# Side-chain changes in a minibinder against a DUF1284 protein

How can a small helical protein cover oily side chains when charged and polar groups sit right beside them? This site on a bacterial DUF1284 domain-containing protein mixes leucine, methionine and tyrosine with acidic loops and lysines. Burying nonpolar surface is generally favorable, but a polar group that loses its water needs a new partner.

Target sequence: MKIRGHHLFCLLHFEGKGYSQDFVENMYKVKEALENRGKFSLVLYCDDICKKCPYMENNECRKDVDNKLMYKDSEIVSRLGLSLEGELYDFAYVKSLIFKNFNRKDFEDLCKDCSWFSLCSEKGVFG

Starting binder, 84 residues: MIEKLEKIINSKDIDEKFRLLDEFLKDFISRVPKKNKVGIFGLRFYIIFRKLMKSANGGKIHEEAAEFIMMQVRALLRKIKAAQ

In silico complex, binder last:
Amino acid sequence: MKIRGHHLFCLLHFEGKGYSQDFVENMYKVKEALENRGKFSLVLYCDDICKKCPYMENNECRKDVDNKLMYKDSEIVSRLGLSLEGELYDFAYVKSLIFKNFNRKDFEDLCKDCSWFSLCSEKGVFG
Amino acid sequence: MIEKLEKIINSKDIDEKFRLLDEFLKDFISRVPKKNKVGIFGLRFYIIFRKLMKSANGGKIHEEAAEFIMMQVRALLRKIKAAQ
């Protein structure tokens, strides 16, 4: 399973809202697999969540204006100190690193432009 | 810039292709203002490209990563042509 950096935050906050029914169903499958000891590698490009995204076209995300989103992914992976070489991670371990390295302010700065920000910000995952 | 990007796209040697791309993007970033939308696209692309090259650690880049790099090269070419 492949996950891009900012989707780690989406998985932490996901409660059934998304771009389409197929996207939402896929998000539930990914989240359950990872929480049931699934392994994953980190990527900066089309991941297993993107494969069901209605905005993904020809391996290019139409919502990624001027590479802002891919750049955000790269900064997240760098801050976690994790590998892009296909190393497999446990989601519980990566979750612990996220909470160690990111606070509420960091979450807000990363996600404030997201359509679901107000919903996610109310869940209190980062306090 | 267009000629250099087209040469990179048409190069058949993957190692030369990425060496030329690294040289091109360094020069592009030095000459194109970051307030320009094409400029910021190129800067972010270069940062991503360098991270992918470093993660390969002298080995072969994964085919999927190489495909995304070439998609970005073609996108940059389209943006440069549109800005003329």

All structures and binding outcomes here are computational estimates, and none has been measured. Each variant changes the binder of the current lead, meaning the best design so far, and is compared with that lead.

## S55->A and A65->F

What happens with S55->A in the binder's third helix and A65->F in its fourth?

Computed binding goes down. In the starting design, S55 rests against target L84, and A65 against target Y45. A phenyl ring may not fit where a methyl group sat, but the variant cannot be placed reliably, so the cause stays open.

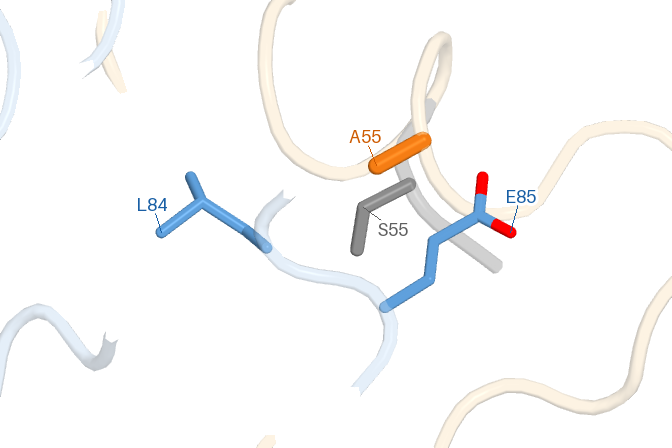
Binder change S55->A is shown with the old side chain in gray, the new one in orange, and target L84 and E85 in blue. Dashes in these pictures mark polar contacts in a single prediction; the text goes by what most predictions agree on, which may be fewer bonds.

## F41->N, S55->K and F68->T

How does the binder fare with the polar set F41->N, S55->K and F68->T?

Computed binding drops, and no dependable pose emerges. Before the changes, F41 in the third helix lies against target D66 and N67, S55 against target L84, and F68 in the fourth helix against target Y45. Removing both rings plausibly costs packing surface.

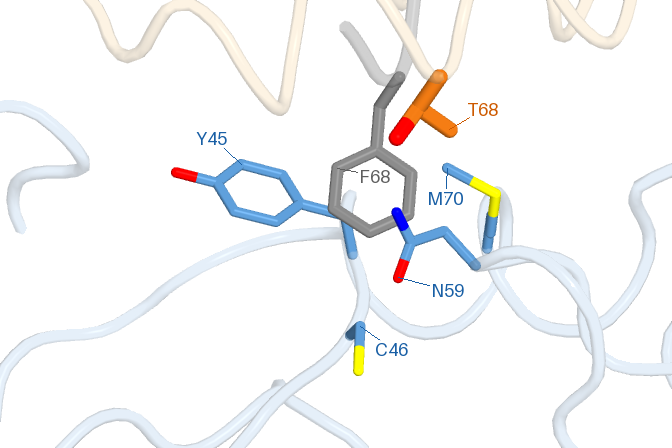
F68->T is laid onto the earlier pose, beside target Y45, C46, N59 and M70.

## I40->R, L52->V and K54->H

What do I40->R, L52->V and K54->H do along the third helix?

They lower computed binding, so the starting design remains the current lead. There, I40 touches target D66, while L52 only grazes target L44 and Y45, and K54 target E85. Arginine could in principle pair with the aspartate, but no trustworthy pose is available to explain the result.

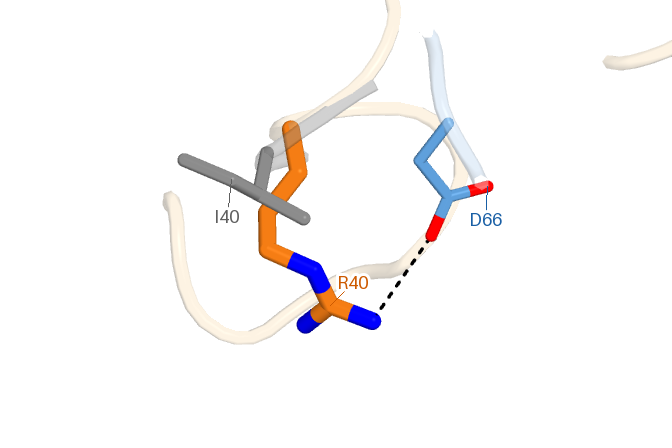
I40->R is shown with target D66.

## I48->A, H62->S and A75->K

What follows from I48->A, H62->S and A75->K?

Computed binding goes up sharply, and all three changes are carried forward. In the third helix, A48 still touches target M70, as isoleucine did. In the loop, S62 hydrogen-bonds to target E85, which histidine only brushed. K75, in the fourth helix, just reaches target E60 and D64, where alanine had no steady partner.

Binder L52 also settles against target L44 and L84, and the backbone of binder F41 bonds to target N67, although binder K51 and A65 lose some packing. A smaller residue at 48 may let the helix seat more closely, but no variant isolates that change.

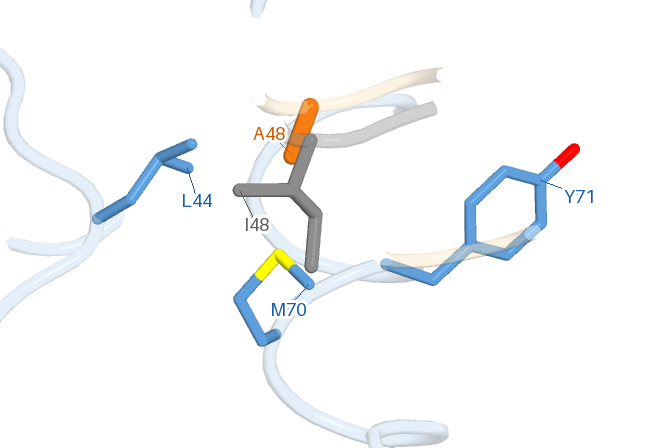
I48->A is shown with target L44, M70 and Y71.

## F41->V and K51->L

How do F41->V and K51->L, both in the third helix, compare?

Computed binding goes up, making this the current lead. V41 keeps the contact with target D66 and the backbone bond to N67, but no longer packs against N67. K51 had a salt bridge to target E75 and hydrogen bonds to S74 and S78; L51 instead nestles among target S74, V77 and L84. Burying leucine there may be worth more than those exposed polar links.

Elsewhere, binder A65 regains target Y45, binder Q72 meets target M70, and binder K75 bonds to target N67.

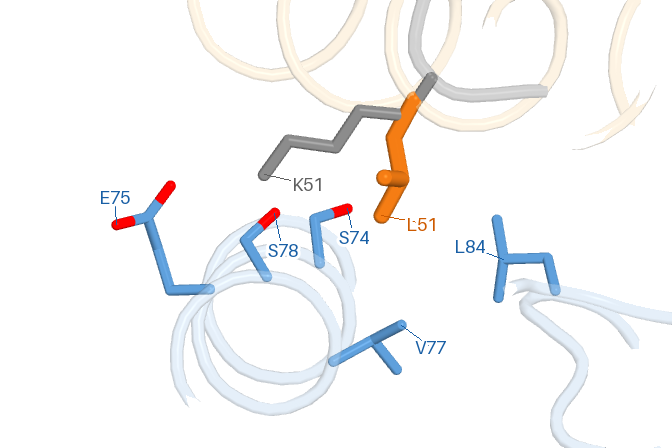
K51->L is shown with target S74, E75, V77, S78 and L84.

## S55->P, E64->H and R78->D

What is the effect of S55->P with E64->H and R78->D in the fourth helix?

Computed binding falls steeply. Proline loses serine's contacts with target S83 and L84, including a hydrogen bond to the L84 backbone, and may distort the helix. H64 stays against target Y45 but lacks glutamate's salt bridge to target K2. D78 gives up the bridge to target E60. Any of these losses could contribute.

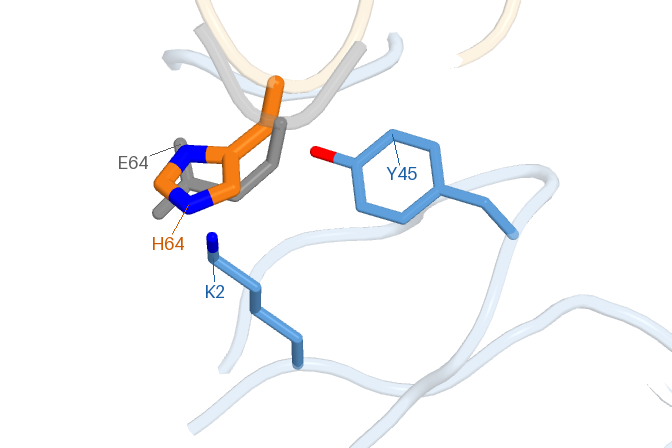
E64->H is shown with target K2 and Y45.

## R44->E and L51->E

What if the third helix takes two acids, R44->E and L51->E?

Computed binding goes far down. R44 bonds to the backbone of target D66 and lies along N67, K68 and Y71; E44 keeps only the N67 and Y71 contacts. E51 trades target V77 for S78 and puts a charge beside target L84. Repulsion near D66 and the cost of burying a carboxylate are both plausible causes, and new contacts elsewhere do not compensate.

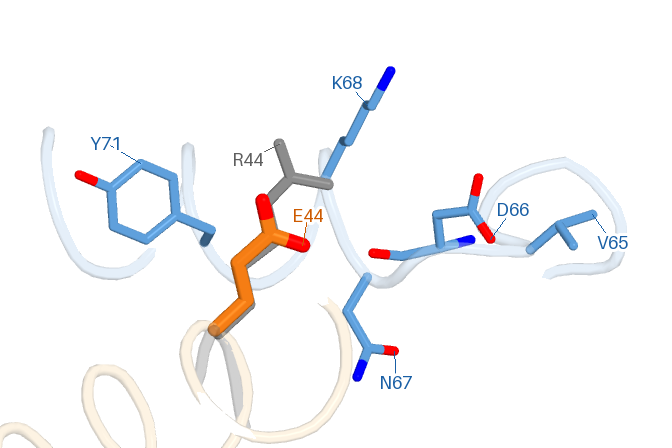
R44->E is shown with target V65, D66, N67, K68 and Y71.

## A48->G, L52->T and F68->S

Where do the smaller side chains of A48->G, L52->T and F68->S take the design?

Computed binding drops heavily, with no reliable pose. In the current lead, these positions together cover target L44, Y45, M70 and L84. Threonine and serine probably cover that nonpolar patch poorly, and glycine may loosen the helix.

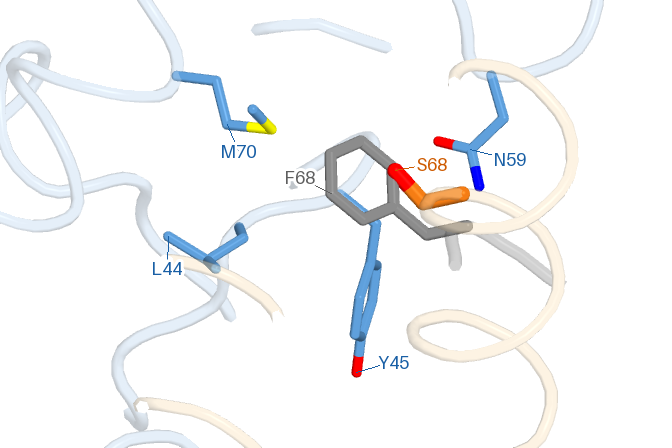
F68->S is laid onto the earlier pose, beside target L44, Y45, N59 and M70.

## I47->F and F68->V

What comes of adding one ring and removing another, with I47->F and F68->V?

Computed binding goes down. In the third helix, I47 touches only target Y71, whereas F47 also reaches S74, E75 and S78. V68 keeps target Y45 but loses L44 and M70, and the bridge from binder R78 to target E60 disappears. The wider contact at 47 apparently cannot offset those losses.

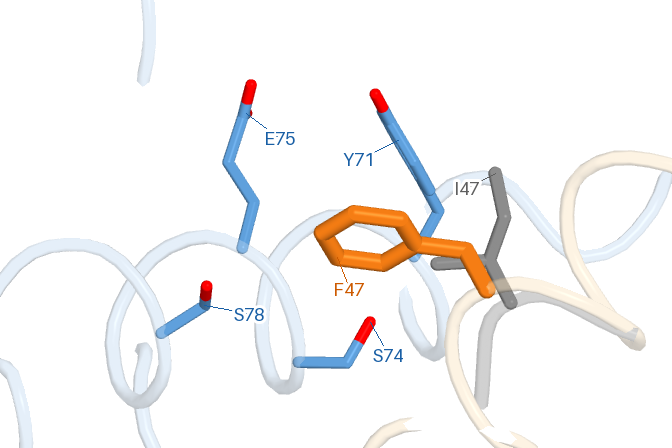
I47->F is shown with target Y71, S74, E75 and S78.

## R44->D, A48->M and K79->Y

How does the design respond to R44->D, A48->M and K79->Y?

Its computed binding falls a long way, and its placement becomes uncertain. Aspartate cannot donate arginine's hydrogen bond to the target D66 backbone, and methionine may crowd target M70, where alanine fits. K79, in the fourth helix, only skims target D66, so it has little contact to lose.

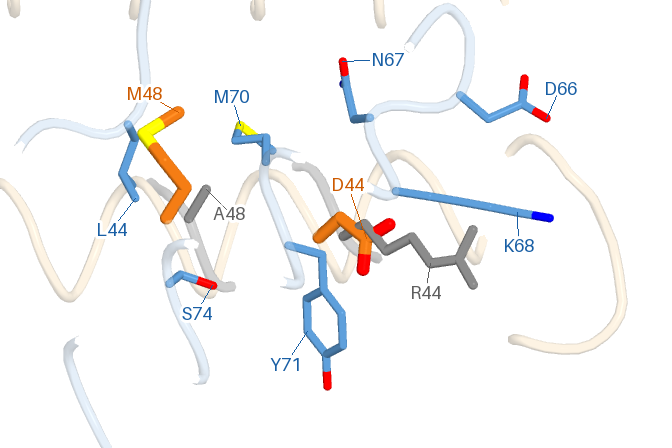
R44->D and A48->M are shown with target residues including D66, N67, M70 and Y71.

## V41->K, L52->Y and F68->V

What results from V41->K, L52->Y and F68->V?

Computed binding is much lower. K41 preserves valine's contacts, and Y52 adds target E85 to L44 and L84. V68 again loses target L44 and M70. Binder K75 swaps target N67 for E60, while binder R78 loses that acid and binder A65 leaves target Y45. Thinner packing at 68 is a likely contributor, and tyrosine's bulk may be another.

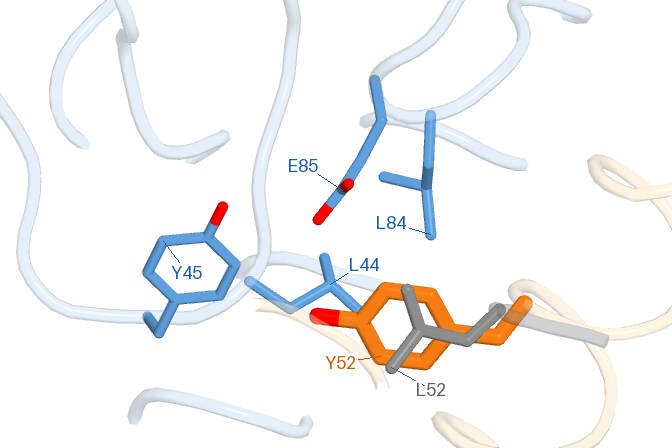
L52->Y is shown with target L44, Y45, L84 and E85.

## K37->S and V41->F

What happens early in the third helix with K37->S and V41->F?

Computed binding holds about level, and the current lead stays. S37 hydrogen-bonds to target D66, which lysine hardly reached, and F41 restores packing against target N67. Binder I40 and K79 also engage D66, but binder Q72 loses target M70 and binder K75 its bond to N67. The gains and losses may cancel.

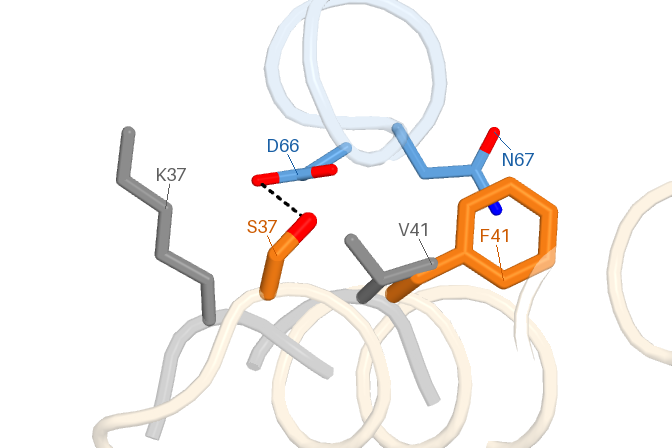
V41->F and K37->S are shown with target D66 and N67.

## L51->W and S55->M

How do the larger side chains of L51->W and S55->M fare?

They send computed binding far down. W51 touches target V77, S78 and L84 but leaves S74. M55 stays against target S83 and L84 without serine's hydrogen bond, and binder L52 loses target L84. The added bulk may keep this end of the helix from seating closely.

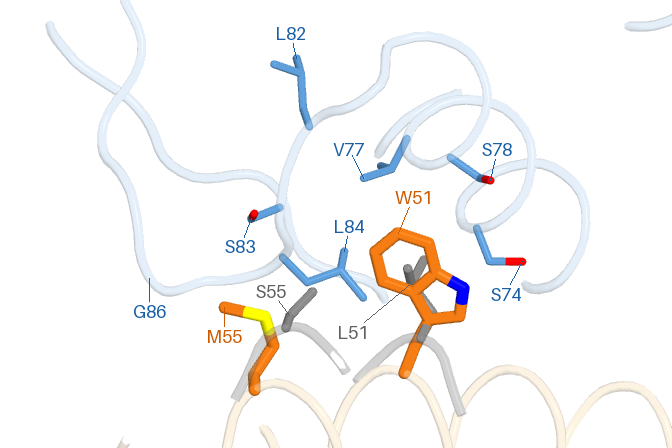
L51->W and S55->M are shown with target residues including S74, V77, S78, S83 and L84.

## R44->E and A48->L

What does R44->E do when paired with A48->L?

Computed binding drops sharply, leaving no credible pose. An acid again replaces the arginine that bonds to the target D66 backbone. Leucine may also crowd target M70, which would fit the earlier gain when isoleucine gave way to alanine among other changes.

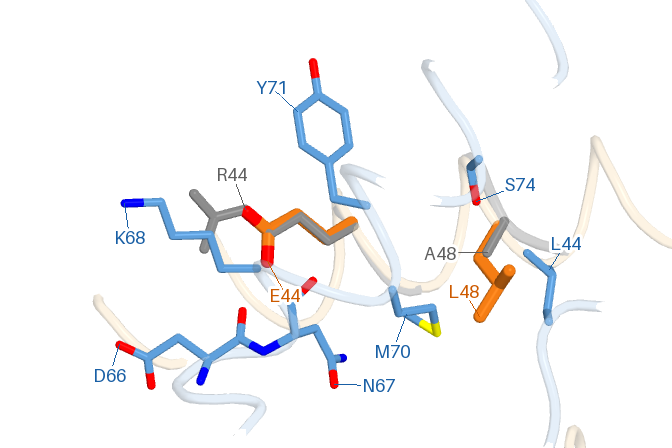
R44->E and A48->L are laid onto the earlier pose, near target D66, N67, M70 and Y71.

## S55->L, E64->L and F68->D

What if polar and nonpolar positions switch character, through S55->L, E64->L and F68->D?

Computed binding goes down by a wide margin, and the complex cannot be modelled reliably. Leucine side chains can supply neither the hydrogen bond to target L84 nor the salt bridge to target K2. Aspartate at 68 would face target L44, Y45 and M70, probably a costly place for a charge.

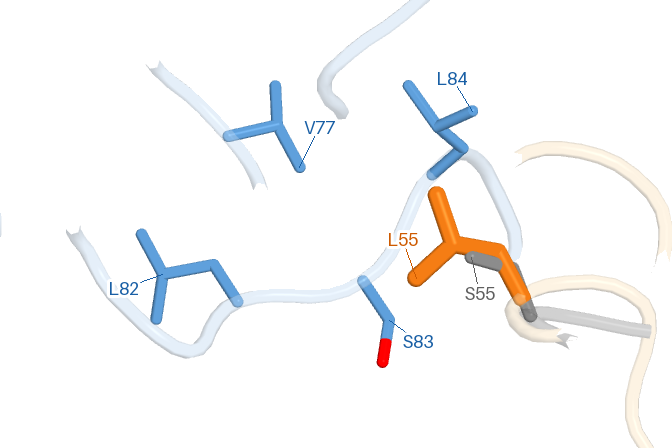
S55->L is laid onto the earlier pose, beside target V77, L82, S83 and L84.

## R44->V and E64->Q

What is the outcome of neutralizing two charges with R44->V and E64->Q?

Computed binding falls steeply, again without a dependable pose. Valine lacks arginine's reach toward target D66 through Y71, and glutamine cannot form a salt bridge with target K2. Since no acid is added, the original side chains may matter in their own right, though their shares cannot be separated.

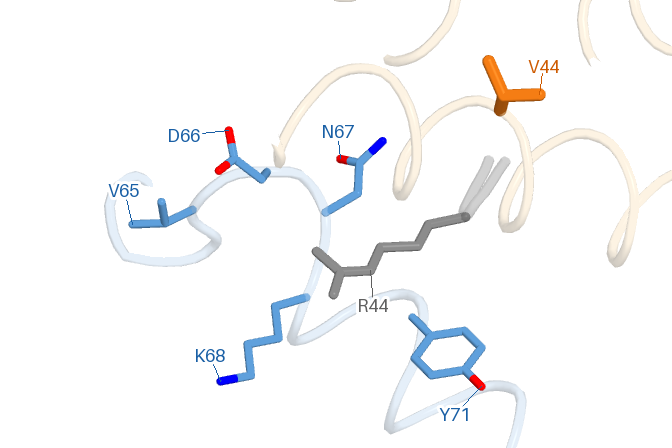
R44->V is laid onto the earlier pose, beside target V65, D66, N67, K68 and Y71.

## L52->F, E64->L and K75->R

How do L52->F, E64->L and K75->R work out together?

Computed binding goes down. F52 adds target Y45 and E85 to leucine's contacts, and R75 keeps the bond to target N67 while adding one to the D64 backbone. L64 still touches target Y45 but loses the bridge to K2. Binder R78 also loses its bridge to target E60, and binder A65 its packing. The lost charge pairs may outweigh the new contacts.

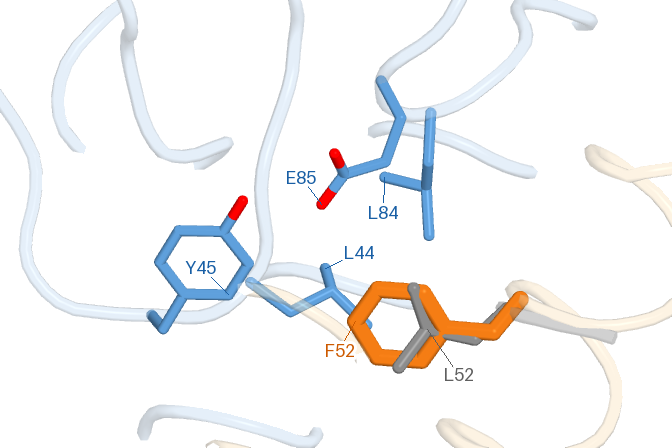
L52->F is shown with target L44, Y45, L84 and E85.

## V41->A and E67->R

What do V41->A and E67->R bring?

Computed binding is about unchanged, and neither change is kept. A41 retains the contact with target D66 and the bond to N67, which uses the binder's backbone and so needs no particular side chain. Position 67, in the fourth helix, has no steady partner with either charge. Binder K79 gains a bridge to target D66, while binder Q72 loses its bond to target N67.

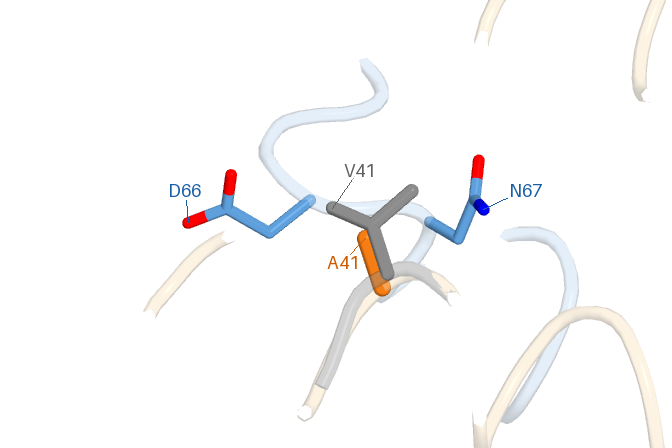
V41->A is shown with target D66 and N67.

## What does this target want from a binder?

The best design overall carries F41->V, I48->A, K51->L, H62->S and A75->K, and its computed binding is far above that of the start.

Its sequence: MIEKLEKIINSKDIDEKFRLLDEFLKDFISRVPKKNKVGIVGLRFYIAFRLLMKSANGGKISEEAAEFIMMQVRKLLRKIKAAQ

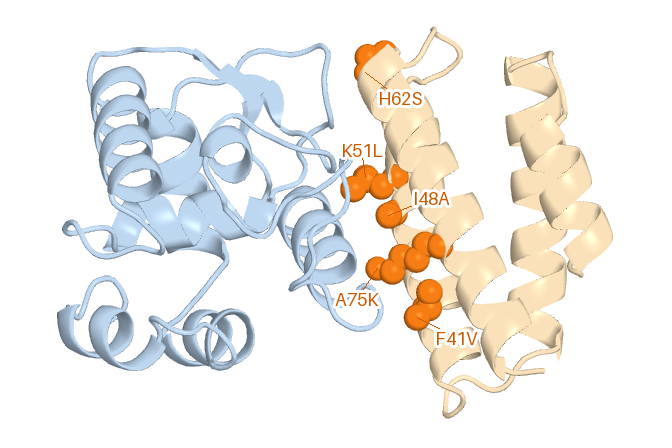
The final complex shows the target in pale blue and the binder in pale orange, with side chains that differ from the start as orange spheres.

The predictions favor a closely fitted nonpolar center on the binder's third and fourth helices, although changes always come in groups and each position's role is inferred. That center has a small alanine at 48 against target M70, leucines at 51 and 52 covering target V77, L84 and L44, and phenylalanine at 68 spanning target L44, Y45 and M70.

Around it, they favor matched polar partners. Binder R44 bonds to the target D66 backbone, binder E64 and R78 pair with target K2 and E60, and binder serines 55 and 62 bond to the target L84 backbone and E85. Binder Q72 and K75 both bond to target N67. Position 41 appears tolerant, with valine, alanine and phenylalanine found in similarly ranked designs.

On the binder, the predictions argue against replacing R44 or E64, shrinking F68, adding bulk at 48 or 55, placing tryptophan at 51, or putting acids into the nonpolar center. Extra contacts alone do not reliably raise computed binding, particularly when existing packing or salt bridges are lost along the way.